User: A small helical binder has to grip a surface where oily side chains lie among charged ones, covering the first without stranding the second. How does that play out on the sigma-24 subunit of RNA polymerase (ECF subfamily) from Actinomycetes?

Target sequence: MDRGTEDFAAFYERHRDPCFRAVLAGVGDRHLAEELTAEAFARAWGHWRKVAGHPAPAAWVVRTALNTHVSWWRRRRREVAWDAAAVGAGAGAGVQTSGHGPADDDATVVDLAIRTALRKLPKRQREVVVLRVFLDLDTRGTAAALGIAPGTVQAHLHRALKALRTELEETHEREEIKR

Starting binder: MSSDELVWGILRLARRFINGPGSIPRMSPEERRELRSELEEFADGLSKSDSDWEQKWLPIVKRFISEIDEVDQ

This is the structural model for those sequences.
Amino acid sequence: MDRGTEDFAAFYERHRDPCFRAVLAGVGDRHLAEELTAEAFARAWGHWRKVAGHPAPAAWVVRTALNTHVSWWRRRRREVAWDAAAVGAGAGAGVQTSGHGPADDDATVVDLAIRTALRKLPKRQREVVVLRVFLDLDTRGTAAALGIAPGTVQAHLHRALKALRTELEETHEREEIKR
Amino acid sequence: MSSDELVWGILRLARRFINGPGSIPRMSPEERRELRSELEEFADGLSKSDSDWEQKWLPIVKRFISEIDEVDQ
Repeated sequence: MDRGTEDFAAFYERHRDPCFRAVLAGVGDRHLAEELTAEAFARAWGHWRKVAGHPAPAAWVVRTALNTHVSWWRRRRREVAWDAAAVGAGAGAGVQTSGHGPADDDATVVDLAIRTALRKLPKRQREVVVLRVFLDLDTRGTAAALGIAPGTVQAHLHRALKALRTELEETHEREEIKR
Repeated sequence: MSSDELVWGILRLARRFINGPGSIPRMSPEERRELRSELEEFADGLSKSDSDWEQKWLPIVKRFISEIDEVDQ
């Protein structure tokens, strides 16, 4: 029995949030990540028979979103002469929320620290972290999604973890000083 | 536990919170159980770390564990 609509609906419900978080980690801009993720799922819907047979359908969605980002960048640069007014700051909009929910405050600190650190990684290292961690792919799945060798995935991951440690340490020191 | 494993733990924590919704009470019971198991492993790794900044994450992780336990009681 094969009904793409129900199969896709279950896939979407299960993977919507993980894919969005992975795309957000990869592009750094929340509004853009929402648009790219929505477009990628729409394309997965239109090609669902093919996508459902893919070894990693969620990776297909994330890769599609990241590739669409490159295409939209190129188009936007041509169509928008007013780049200062049309380009949102890549730095996150301030997340100014509740005062004293202890776990909520800590979750916000974790989110800001991680997004800051991920944005500083070289592109390929960031992509490897996005797929390996946020989409929970194994090395081979990540290699296939990015079109690189599995050994290259491991090398990128190793370097990314070292760089993230340094950035997380620096981010933690800044938050401590602001107290 | 290696320094790479501790950073991996921070990233796994972030996987659940990077969108900023963050609140443990909004998770399903299954999600909270999975998170609790991950946090226990992470706390164990942090407690064995020789790095000052990694040790500073330990209280935050323990507070998340406590909040899960409060919600699930």

Model: The binder lays its first and third helices and a loop against a mostly helical site. All structures and binding changes here are computed predictions, unconfirmed by measurement.

User: Is R15K, in the binder's first helix, likely to strengthen binding?

Model: No, it is probably neutral. Like arginine, lysine hydrogen-bonds to the backbone of target V133, touches F134 and forms a salt bridge with D136. The starting binder remains the working design.

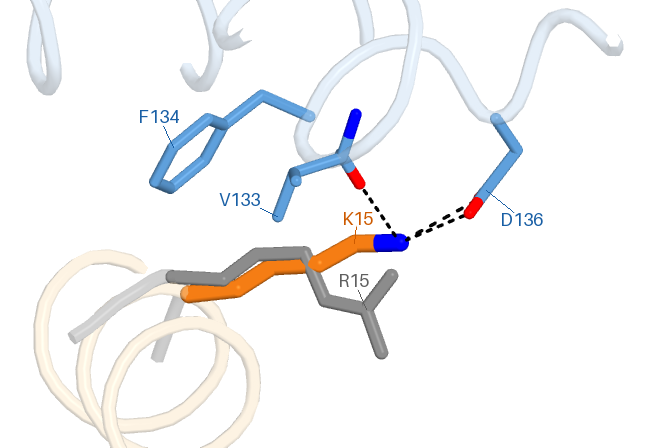
R15K beside target V133, F134 and D136, with the old side chain gray, the new one orange and target residues blue. Only one of the repeated predictions is pictured each time, with dashes for its possible hydrogen bonds; the description keeps to bonds found in a majority of the models.

User: Does the loop mutation I18L bind more poorly, as my colleague thinks?

Model: No, predicted binding is comparable. Leucine keeps isoleucine's contacts with target R21, A25, R115 and F134 and adds L24, while binder N19 loses a hydrogen bond to target R30. I18 stays.

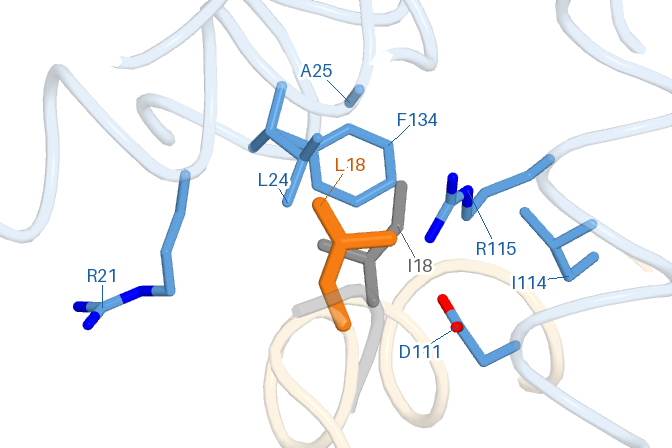
I18L among target R21, L24, A25, R115 and F134.

User: Would W8E/R15Q/G22I/W53K tighten or loosen the grip?

Model: Loosen it, by prediction, and the variant cannot be placed reliably. Binder W8 covered target V133, L157 and L161, and W53 lay against R165, L168 and E169. Putting charges there and removing R15's salt bridge could each hurt, but the mutations cannot be judged separately. None is kept.

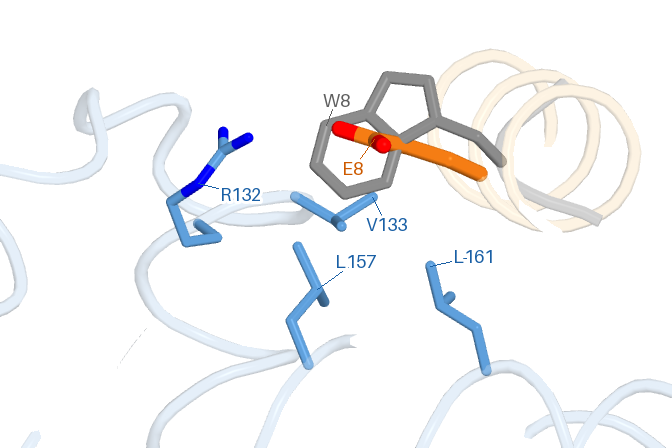
W8E near target R132, V133, L157 and L161.

User: How does A14G fare against the working design?

Model: About equally, in the prediction. This first-helix alanine rests on target I114, whereas glycine only grazes V110, I114 and F134. The methyl group seems dispensable, but A14 stays.

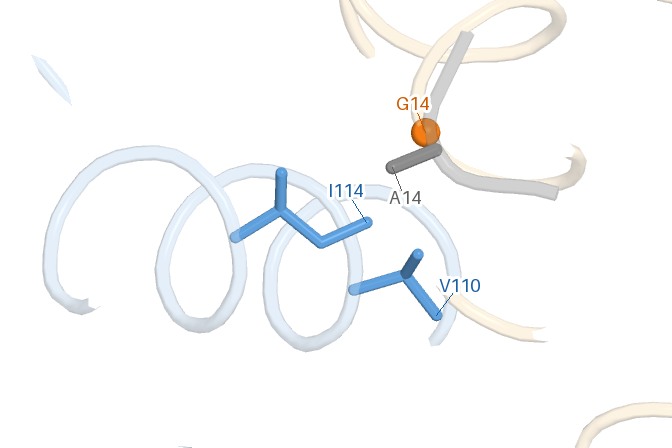
A14G beside target V110 and I114.

User: What does R12I do to the interaction?

Model: Nothing notable is expected. Arginine only brushes target V133 and isoleucine finds no lasting partner, so this position appears peripheral. It is not adopted.

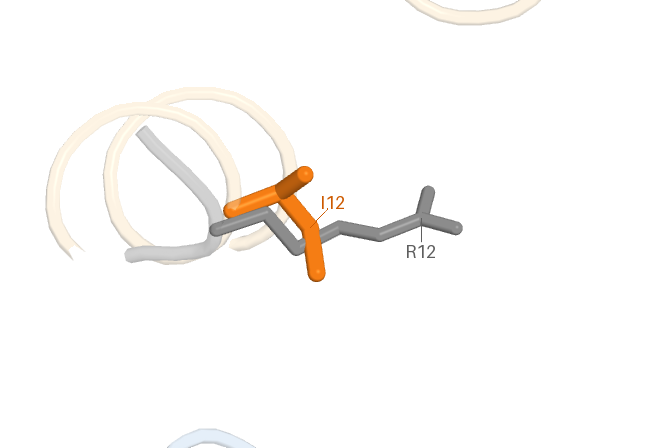
R12I, with no target residue close enough to draw.

User: Is N19L likely to strengthen binding?

Model: No, probably neutral. Both loop residues touch target F20 and R21. The backbone hydrogen bond to target R30 disappears, apparently at little cost, and N19 stays.

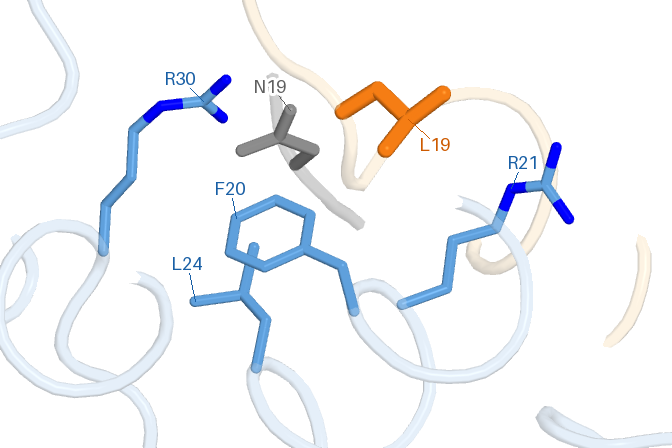
N19L near target F20, R21 and R30.

User: My colleague suspects I10L binds more poorly. Is that so?

Model: No, it is predicted to bind more strongly. Isoleucine touches target I114 and L168, leucine only I114, while binder I18 trades target F134 for D111. These contacts do not explain the gain, though leucine generally suits helices better. This becomes the working design.

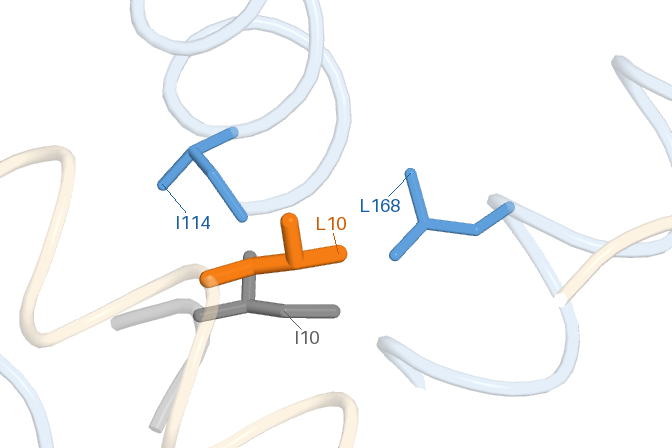
I10L beside target I114 and L168.

User: Would W8L/L13F/A14G/I18L tighten or loosen the grip?

Model: Tighten it, according to the prediction. Binder L8 keeps target L161 but gives up V133 and L157, F13 presses on V110, which leucine only skimmed, G14 eases off I114, and L18 meets L24. Binder R15 loses its salt bridge. No single mutation can take the credit, and all four carry forward.

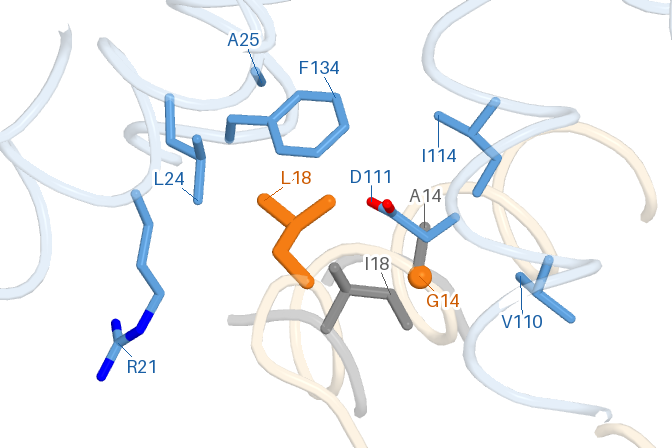
I18L and A14G near target L24, V110, D111 and I114.

User: How does R15K fare on this background?

Model: Far better, as modelled, and it is kept. Lysine retains the contacts with target V133 and F134, restores the D136 salt bridge and adds a backbone hydrogen bond to target R21. In the first step arginine already had that bridge, which may be why the same mutation made no difference then.

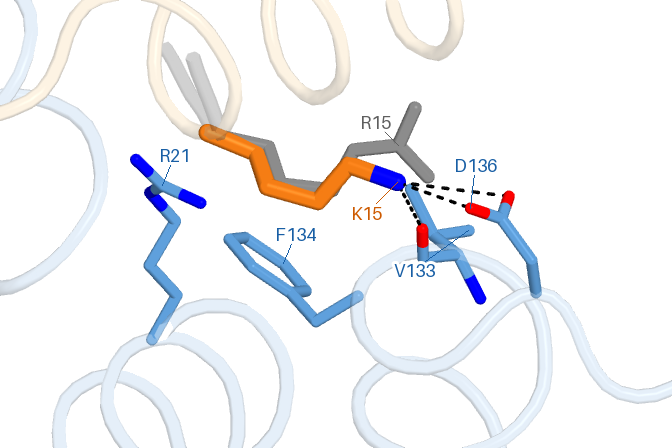
R15K with target R21, V133, F134 and D136.

User: What does K15F do to the interaction?

Model: It is predicted to loosen it greatly. The ring touches target L24, A25, I114 and F134, but lysine's hydrogen bonds and salt bridge vanish. The binder shifts, bringing its R16 near the like-charged target R21. Oily contact seems a poor substitute for the polar anchor, so K15 stays.

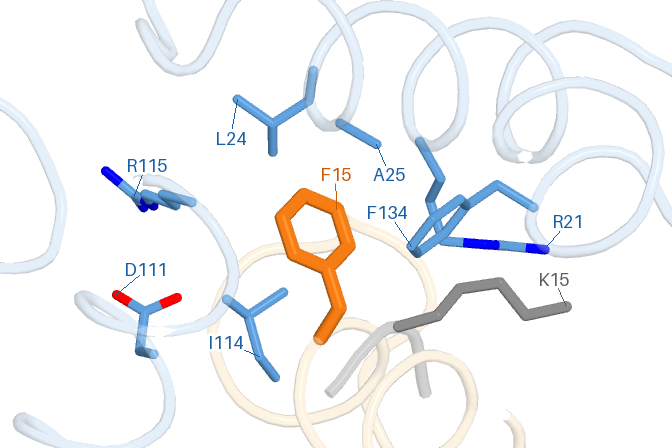
K15F among target R21, L24, A25, I114 and F134.

User: Is V7E likely to strengthen binding?

Model: No, it probably weakens it severely, and no dependable arrangement emerges. This first-helix valine nestles against target L161, L164 and R165, where a larger, charged side chain is presumably hard to bury. V7 stays.

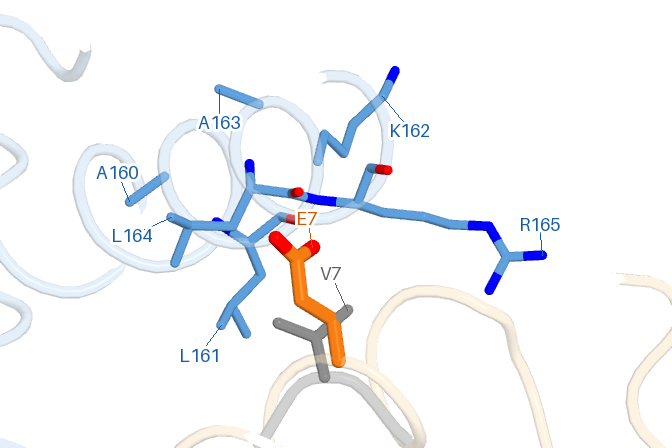
V7E laid onto the earlier design's pose, near target L161, L164 and R165.

User: Is my colleague right that L8Y/R12H/F13M/E67D binds more poorly?

Model: Yes, far more poorly by prediction, with its placement uncertain. Binder L8, F13 and E67 touched target L161, V110 and A103 respectively, while R12 was marginal. The culprit cannot be singled out, and all four are dropped.

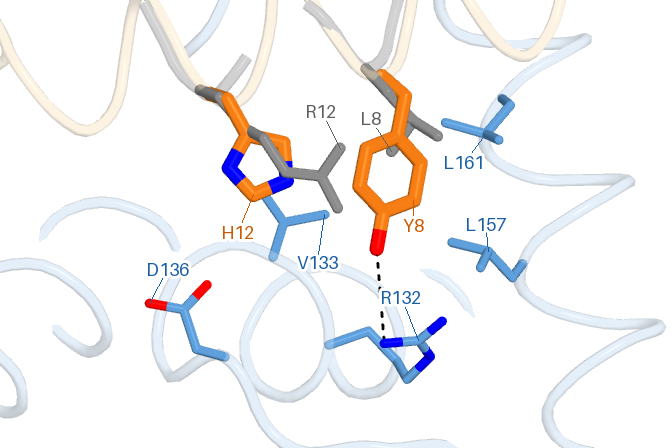
L8Y and R12H near target V133, D136, L157 and L161.

User: Would D52N, in the third helix, tighten or loosen the grip?

Model: Tighten it, the prediction says. Aspartate sits near the like-charged target E176, so neutral asparagine plausibly relieves repulsion. It settles against target E169, and binder W57 gains a hydrogen bond to the backbone of target L168. The mutation joins the working design.

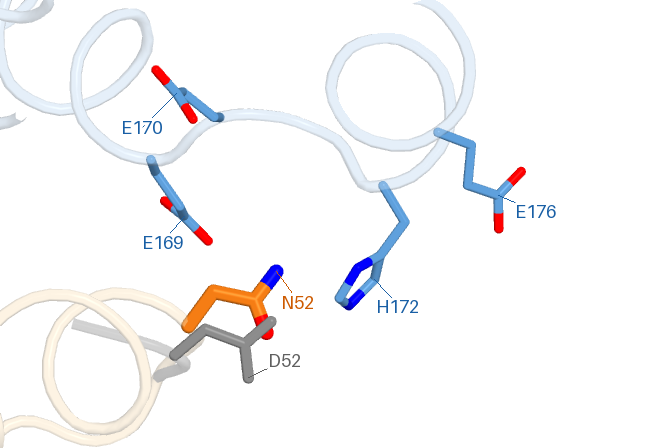
D52N near target E169, E170 and E176.

User: How does G14A compare with the working design?

Model: It is expected to fare worse. Alanine regains contact with target I114, but binder K15 and W57 lose hydrogen bonds to the backbone of target F134 and L168. The methyl group, harmless in the starting binder, may now disturb the fit. G14 stays.

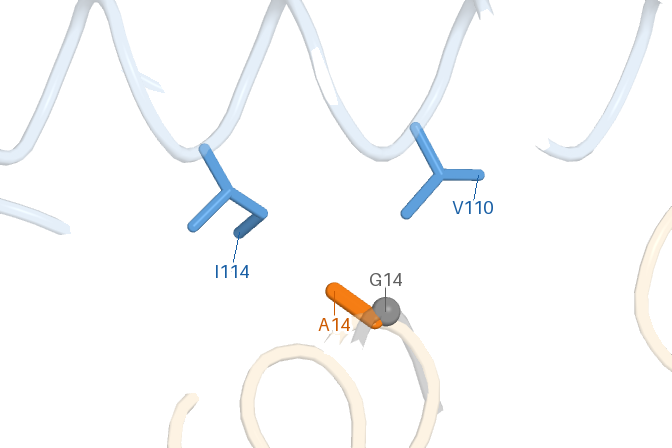
G14A beside target V110 and I114.

User: What does L10I do to the interaction?

Model: It likely holds unchanged. Isoleucine adds target I114 to leucine's contact with L168, while binder D4 loses a hydrogen bond to target H158. Leucine's earlier advantage seems to depend on its surroundings, but L10 stays.

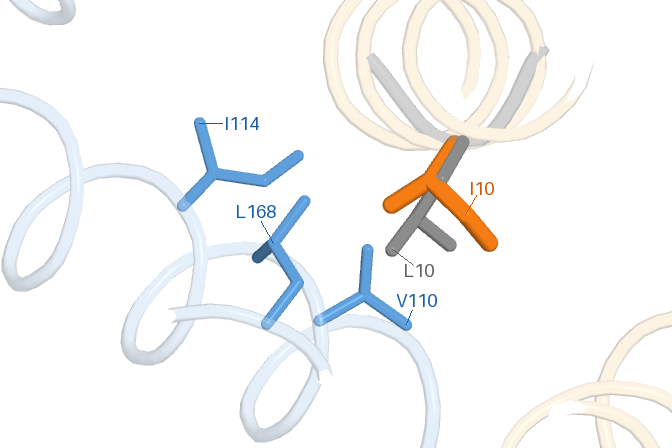
L10I near target V110, I114 and L168.

User: Is V7L likely to strengthen binding?

Model: No, it probably weakens it sharply, leaving no trustworthy placement. Leucine is hydrophobic like valine, so together with V7E this suggests that the niche at target L161, L164 and R165 has little room to spare. V7 stays.

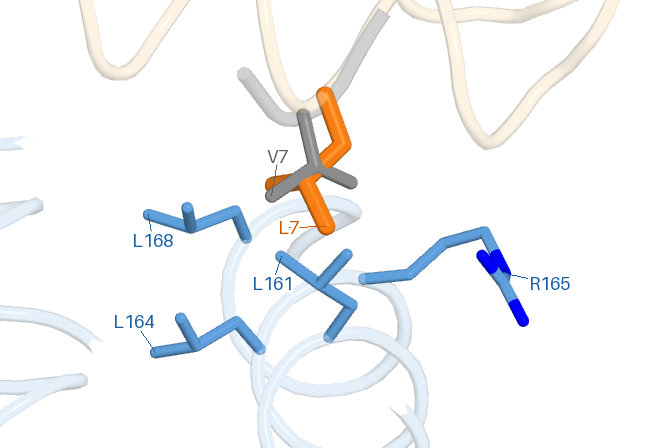
V7L near target L161, L164, R165 and L168.

User: Which design comes out best, and what does this target want?

Model: The best carries W8L/I10L/L13F/A14G/R15K/I18L/D52N. It is predicted to bind far better than the starting binder, with a confidently modelled interface.

Final binder: MSSDELVLGLLRFGKRFLNGPGSIPRMSPEERRELRSELEEFADGLSKSDSNWEQKWLPIVKRFISEIDEVDQ

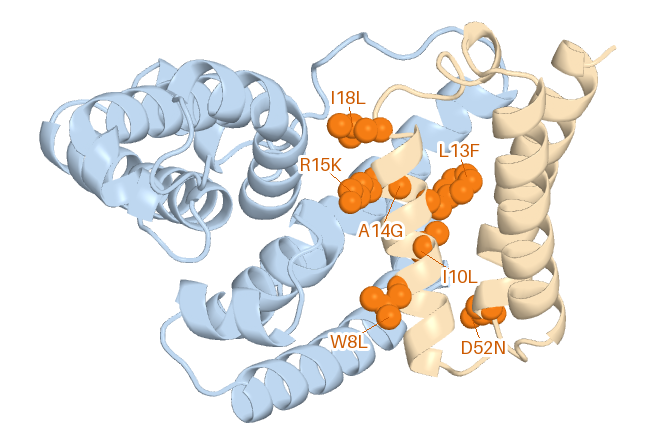
The final complex, with the target pale blue, the binder pale orange and side chains that differ from the start as orange spheres.

The predictions favor a closely fitted hydrophobic face on the first helix: compact V7 against target L161 and L164, with binder L8, L10, L11 and F13 covering target L161, L168, I114 and V110. In this setting they prefer glycine at binder position 14, lysine at 15 to reach target D136 and the nearby backbone, and a neutral residue at 52 beside the target's glutamates. Binder W53, W57 and F64 add aromatic contact and R63 pairs with target D106, though none is tested alone. Binder positions 12, 18 and 19 tolerate the hydrophobic replacements tried.

The predictions disfavor extra bulk or charge at binder position 7, an aromatic ring in place of K15, and negative charge at 52. They also caution against assuming that more contacts mean tighter binding, or that a mutation acts alike on every background.